# Reshaping a minibinder's interface with lysozyme

The starting design was a 66-residue helical minibinder, set against a loop of lysozyme and the helix that follows it.

Target sequence: MTTATNLPANVKAKIDETIVAEGGDKYTNDPTDRGGPTKYGITQATYNAFGFIGDVKNCTYDQAVQIYALRYWSQPGFDKVGDIHAGLAFEMFDWGVTSGPSRPSQALQRSLNVLNQQAKDYPDISADGRIGPMTLHALQSFVSRRGVEGLRYLVEMVQALRRVFYMEISERDQSQEKYANGWQSRIK

Starting design: MLTPEEEREALRYLEKVRRGEPLSPEEKAELARLQAKFFGMPLSLVTFSEDFRGDYEQFRRLLRAR

Here is the predicted structure of the unmutated complex.
């Protein structure tokens, strides 16, 4: 399991980039933000859920890295996805930071299911948003059979679902349209 | 490939999971090892979690289908 104390350099670099994208050390308490007070892109609720006591405005950078490594990388199993293919794991990580890890996980599972050649290459898996051994087996089998070109398409399929996900937020709640361009611009 | 004894052990643990019966840490580790062996996966990719019930049901079905 990846932790803040044994974090691979490329994962640490990705976390550093993500913290910058989330506003760095800027503390915000925007009443229109459903997550409430935030620092480093970490809400008060998340800060407390990781056992830290007090106001999130006092969150240190090391605490933020620990939370990102645990909540958005190792706990959802994206470290294991990254052991198979780092680029896919980083896409899922970035989406998970903004939207929770279950949605990129379901997107991967759905994509693997439609690509399994009617279950000839690997069995259909439950698209339950939890990266378990069966999801990892499907991914490993997919990579083994389809190589670099198949992986590119797999990442693109996950990204396509991410774009639709952001569109649907604004379709359900038009007050969120002010964020729509920013969300789309994040998908590289 | 699992031996017949390993298949019987895996099915025993999977039945406990299906019924909601707790597994000991040793039983969890052995189920993970058998799952990794059955699917040809590195053990580092296989962990036990109460959240993976769908995974365990699928494994159980594959063992019974042989």
């Amino acid at each position: 399991m990846t932790t803040a104390t044994n974090l691979p350099a490329n994962v640490k670099a990705k976390i550093d980039e993500t913290i910058v994208a989330e506003g760095g050390d800027k503390y915000t308490n925007d009443p229109t933000d459903r997550g409430g007070p935030t620092k480093y892109g970490i809400t008060q609720a998340t800060y407390n859920a990781f056992g830290f006591i007090g106001d999130v405005k006092n969150c240190t950078y090391d605490q933020a890295v620990q939370i990102y490594a645990l909540r958005y990388w190792s706990q959802p199993g994206f470290d294991k996805v990254g052991d198979i293919h780092a680029g896919l794991a980083f896409e899922m990580f970035d989406w998970g930071v903004t939207s929770g890890p279950s949605r990129p996980s379901q997107a991967l599972q759905r994509s693997l299911n439609v690509l399994n050649q009617q279950a000839k290459d690997y069995p259909d898996i439950s698209a339950d948003g939890r990266i378990g051994p069966m999801t990892l087996h499907a991914l490993q089998s997919f990579v083994s059979r389809r190589g670099v070109e198949g992986l590119r398409y797999l990442v693109e399929m996950v990204q396509a679902l991410r774009r639709v996900f952001y569109m649907e937020i604004s379709e359900r709640d038009q007050s969120q349209e002010k964020y729509a361009n920013g969300w789309q611009s994040r998908i590289k | 490939m699992l031996t017949p004894e390993e298949e019987r052990e895996a099915l025993r643990y999977l039945e406990k999971v299906r019924r909601g019966e707790p597994l000991s840490p040793e039983e969890k580790a052995e189920l993970a090892r058998l799952q990794a062996k059955f699917f040809g996966m590195p053990l580092s990719l296989v962990t036990f979690s109460e959240d993976f019930r769908g995974d365990y049901e699928q494994f159980r079905r594959l063992l019974r289908a042989r």

Every structure and outcome here is a model prediction, so experiments might tell a different story.

Residues numbered 80 and above belong to the target, and the lower numbers we will meet belong to the binder. Gln35 and Phe39, on the binder's second helix, lay against the stretch from Pro133 to His137. The following loop brought Met41, Val46 and Phe52 around Pro133, with Leu45 reaching Lys80 and Asp51 reaching Arg130. From the third helix, Asp55 and Gln58 hydrogen-bonded to the backbones of Met134 and Asp124, respectively. Each trial was compared with the parent, the best design up to that point.

## Trial 1: Valine in place of Met41, tyrosine in place of Asp51

With these two loop substitutions, the design was predicted to bind far worse. Met41 had covered Pro133, Leu136 and His137, and Asp51 had rested against Arg130. The variant could not be placed reliably, and neither substitution could be singled out.

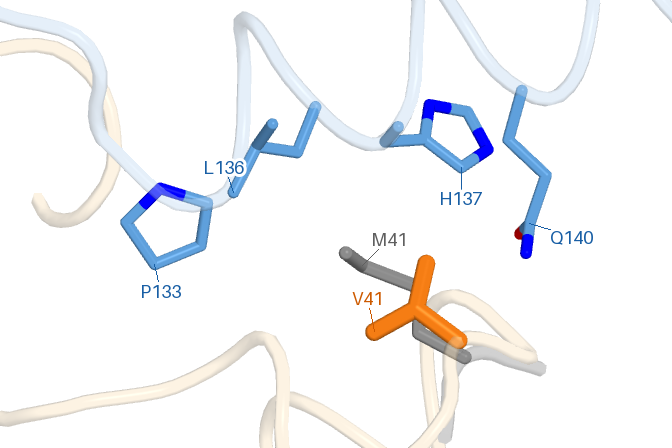
Valine (orange) in place of Met41 (gray), overlaid on the parent's pose, with target Pro133, Leu136, His137 and Gln140 in blue. Here and below, any dashes link polar atoms that lie close in one sampled model; the discussion ignores those that don't recur across predictions.

## Trial 2: Leucine in place of both Phe39 and Met41

The two leucines gave a design predicted to bind better, and it became the parent. Both kept their predecessors' contacts, while Leu39 added Pro133 and Leu41 added Gln140. On the third helix, Phe59 and Leu62 now met Met134, and Leu62 also met Pro123. Leucine may have fitted this largely nonpolar patch more snugly, though the credit belongs to the pair.

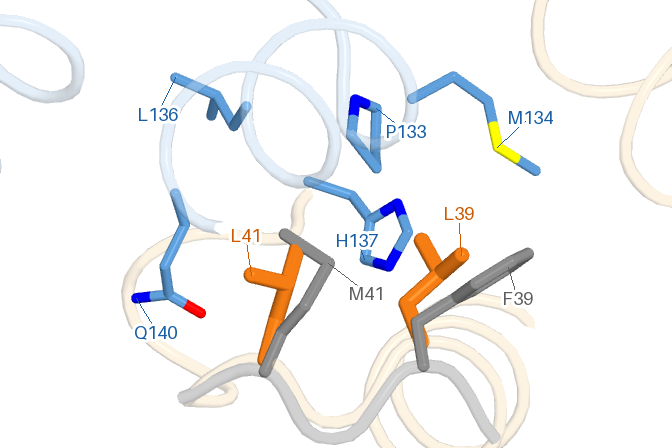
Leucine in place of Phe39 and Met41, beside target Pro133, Met134, Leu136, His137 and Gln140.

## Trial 3: Tryptophan in place of both Leu41 and Phe59

Predicted binding was far worse with the two tryptophans. Trp41 missed Gln140, Trp59 only grazed Met134, and Leu39, Leu45 and Val46 each lost contact with part of the target. The bulky rings may have crowded their neighbours away.

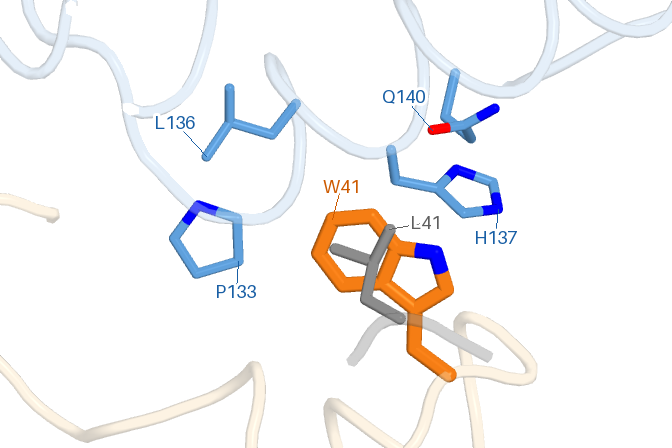
Tryptophan in place of Leu41, with target Pro133, Leu136, His137 and Gln140.

## Trial 4: Threonine in place of Phe52

This single loop substitution left a design predicted to bind far worse. The phenyl ring had spanned Ile131, Gly132 and Pro133, whereas threonine reached only Gly132. Glycine leaves its backbone exposed, which probably suited a broad, flat ring. A new hydrogen bond from Thr47 to Lys80 did not compensate.

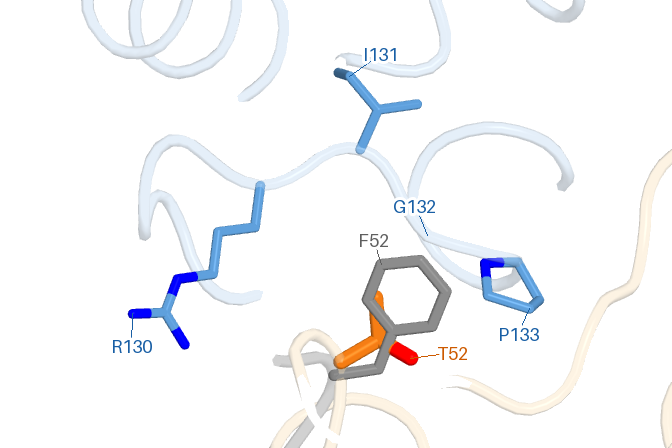
Threonine in place of Phe52, along target Arg130 to Pro133.

## Trial 5: Glutamine in place of Thr47, methionine in place of Gln58

Together, these substitutions made predicted binding far worse. Loop position 47 hardly engaged the target before or after. Met58 stayed against Met134, but its side chain could not replace glutamine's hydrogen bond to the Asp124 backbone. That loss is a plausible cause, although it was not isolated.

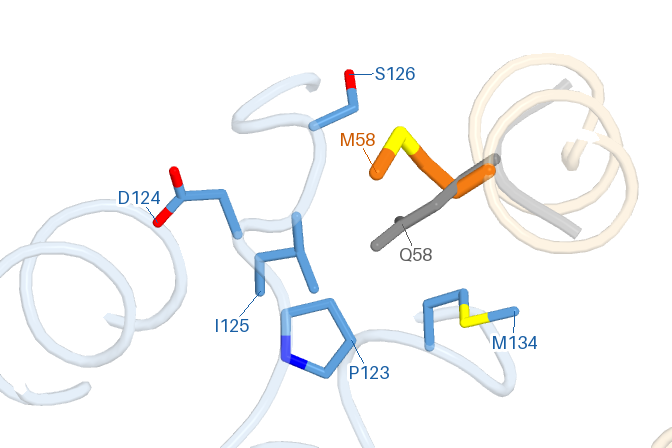
Methionine in place of Gln58, near target Pro123 to Ser126 and Met134.

## Trial 6: Glycine in place of Leu39, asparagine in place of Phe52

The variant carrying this pair was predicted to bind far worse, and its position on the target was uncertain. Both substitutions removed hydrophobic side chains from around Pro133, and glycine may also have loosened the second helix.

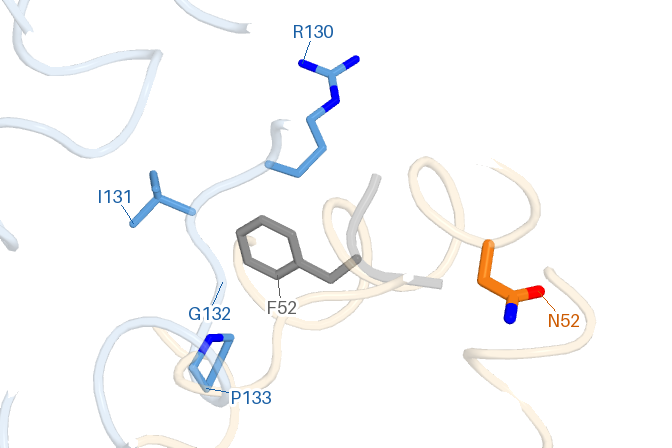
Asparagine in place of Phe52, overlaid on the parent's pose beside target Arg130 to Pro133.

## Trial 7: Tyrosine in place of Leu62

With tyrosine at this third-helix position, the design was predicted to bind worse. Leucine had touched both Pro123 and Met134, but tyrosine kept only Pro123, and Phe59 also parted from Met134. Perhaps the longer, rigid side chain fitted poorly beside the methionine.

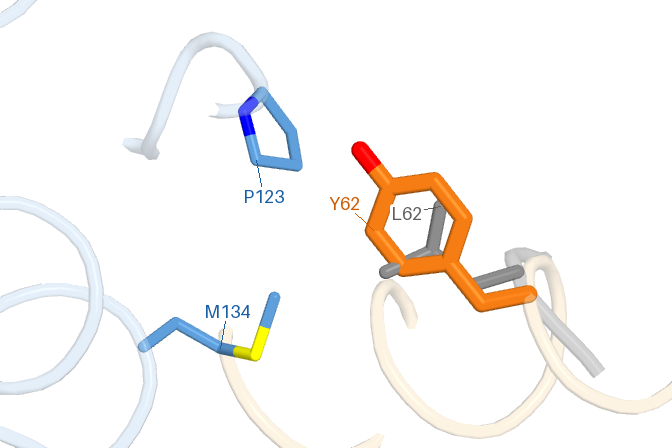
Tyrosine in place of Leu62, with target Pro123 and Met134.

## Trial 8: Phenylalanine in place of Leu39, alanine in place of Phe52

Far worse binding was predicted for this combination, and no dependable placement emerged. Phenylalanine at 39 had been compatible with the starting interface, so suspicion falls more on the missing ring at 52, in keeping with the threonine result.

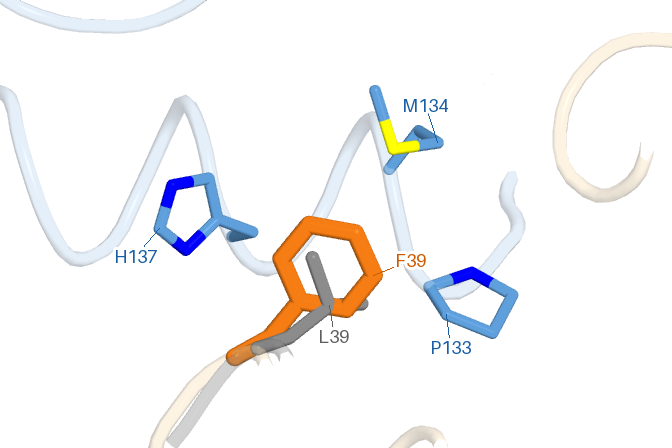
Phenylalanine in place of Leu39, with target Pro133, Met134 and His137.

## Trial 9: Asparagine in place of Gly54

The asparagine variant was predicted to bind far better and took over as parent. Glycine, on the third helix, had merely brushed Asp128. Asparagine hydrogen-bonded to Ser126 and Asp128 and nestled against the serine, while elsewhere Leu45 gained Ile84. An amide can both donate and accept hydrogen bonds, which likely suited this polar stretch of loop.

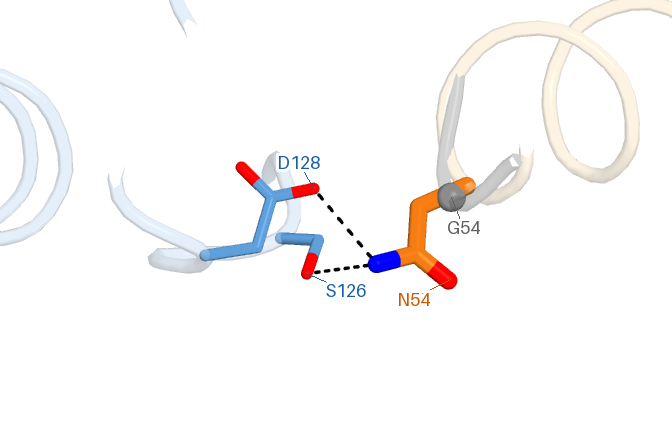
Asparagine in place of Gly54, with target Ser126 and Asp128.

## Trial 10: Leucine in place of Thr47

Leucine in this loop position made predicted binding worse. It settled against Lys80, which threonine had only skimmed, but Leu45 lost Ile84. The new contact may have come at the expense of a more useful one.

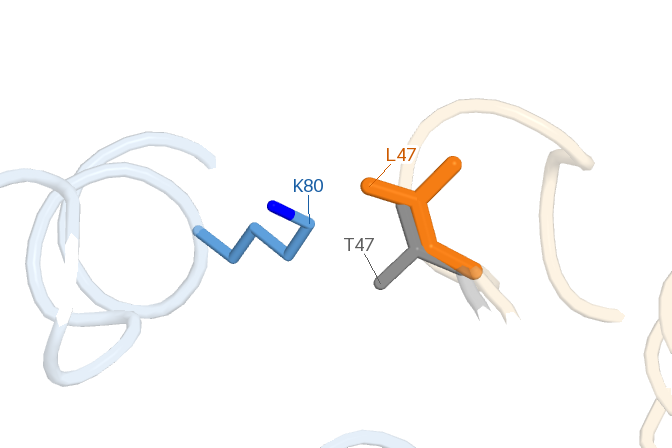
Leucine in place of Thr47, with target Lys80.

## Trial 11: Methionine in place of Asp55

Here the design was predicted to bind far worse, with no trustworthy pose. Asp55 had sat near the like-charged Asp128, which might look like a flaw. Yet it had also lain against Gly132, Pro133 and Met134 and hydrogen-bonded to the Met134 backbone. Exposed backbone amides at the start of a helix welcome an acceptor, a role methionine probably could not fill.

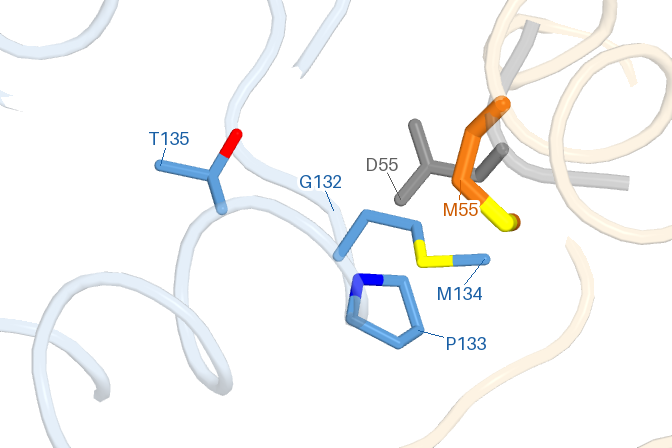
Methionine in place of Asp55, along target Gly132 to Thr135.

## Trial 12: Threonine in place of Leu41

Worse binding was predicted with threonine. Leucine's spread across Pro133, Leu136, His137 and Gln140 gave way to a hydrogen bond with His137. Nonpolar coverage was apparently worth more here than that bond.

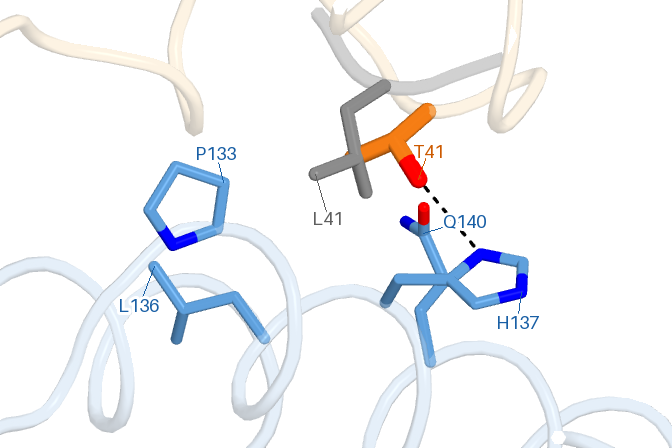
Threonine in place of Leu41, with target Pro133, Leu136, His137 and Gln140.

## Trial 13: Glutamine in place of Asp55, threonine in place of Phe59

This third-helix pair produced a design predicted to bind far worse. Gln55 hydrogen-bonded to Asp128, Thr135 and the nearby backbone, more widely than aspartate had. But the binder shifted, Thr59 scarcely reached Met134, Val46 left Pro133 and Asn54 left Ser126. Those losses may have outweighed the new bonds.

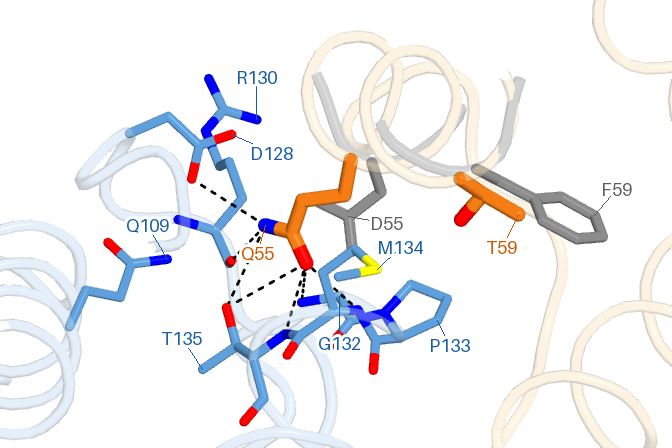
Glutamine in place of Asp55 and threonine in place of Phe59, near target Asp128, Arg130 and Gly132 to Thr135.

## Trial 14: Serine in place of Leu41, valine in place of Gln58

With serine and valine, predicted binding was far worse. Ser41 retained only a faint touch on His137, and Val58 kept Met134 but lacked the bond to Asp124. Asn54 moved against Asp128 and lost its hydrogen bond to Ser126, while Phe59 lost Met134. Either substitution could have contributed.

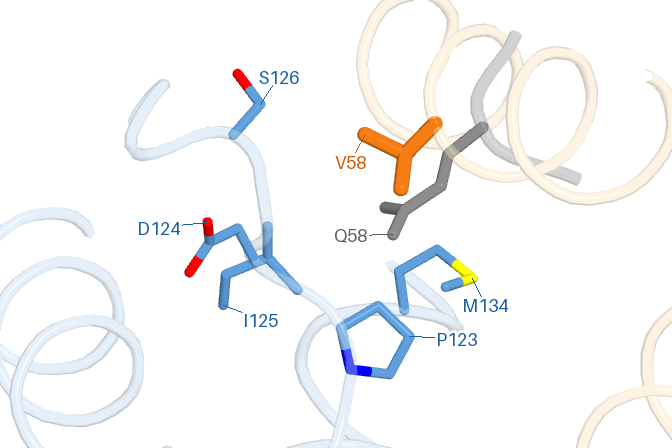
Valine in place of Gln58, near target Pro123 to Ser126 and Met134.

## Trial 15: Phenylalanine in place of Gln35

This second-helix substitution gave a design predicted to bind better, and it was carried forward. Glutamine had touched Pro133, whereas phenylalanine covered Met134 as well. Phe52 also gained Arg130, although Phe59 lost Met134. The ring was probably a better partner than an amide for the nonpolar proline and methionine.

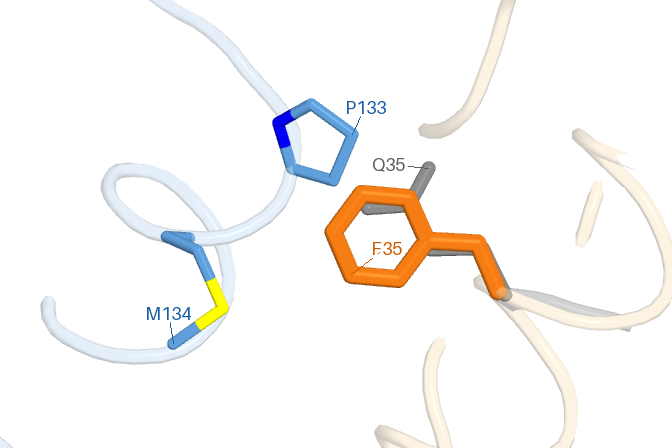
Phenylalanine in place of Gln35, with target Pro133 and Met134.

## Trial 16: Methionine in place of Leu41, glycine in place of Asn54

Restoring these two starting residues made predicted binding worse. Methionine kept Leu136 and His137 but missed Gln140, and glycine gave up the hydrogen bonds to Ser126 and Asp128. Both losses agreed with earlier trials, though their shares could not be separated.

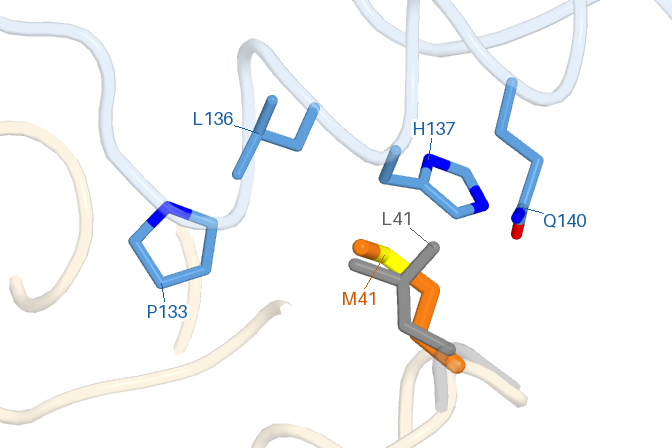
Methionine in place of Leu41, with target Pro133, Leu136, His137 and Gln140.

## The resulting design and what this target wants

The best design came from trial 15 and was predicted to bind far better than the start, with a confidently modelled interface. It carried phenylalanine in place of Gln35, leucine in place of both Phe39 and Met41, and asparagine in place of Gly54.

Final design: MLTPEEEREALRYLEKVRRGEPLSPEEKAELARLFAKFLGLPLSLVTFSEDFRNDYEQFRRLLRAR

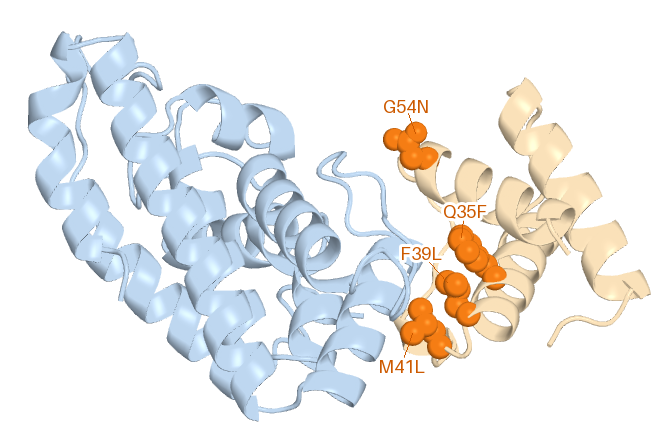
The final complex, with lysozyme pale blue, the binder pale orange and the substituted side chains as orange spheres.

The predictions favored a hydrophobic cover over the target's Pro133, Met134 and adjoining helix: phenylalanine at binder position 35 and leucines at 39, 41 and 62, supported by Val46, with Leu45 off to the side on Lys80 and Ile84. They also favored an aromatic ring at 52, lying along Arg130 to Pro133. Beside that cover, they preferred well-placed polar groups: Asn54 for Ser126 and Asp128, Asp55 for the Met134 backbone and, on evidence from paired substitutions only, Gln58 for the Asp124 backbone.

They argued against shrinking Phe52, making 41 small and polar, or putting methionine at 55, leucine at 47, tyrosine at 62 or tryptophans at 41 and 59 together. Across these models, a new hydrogen bond tended to help when the existing packing survived around it.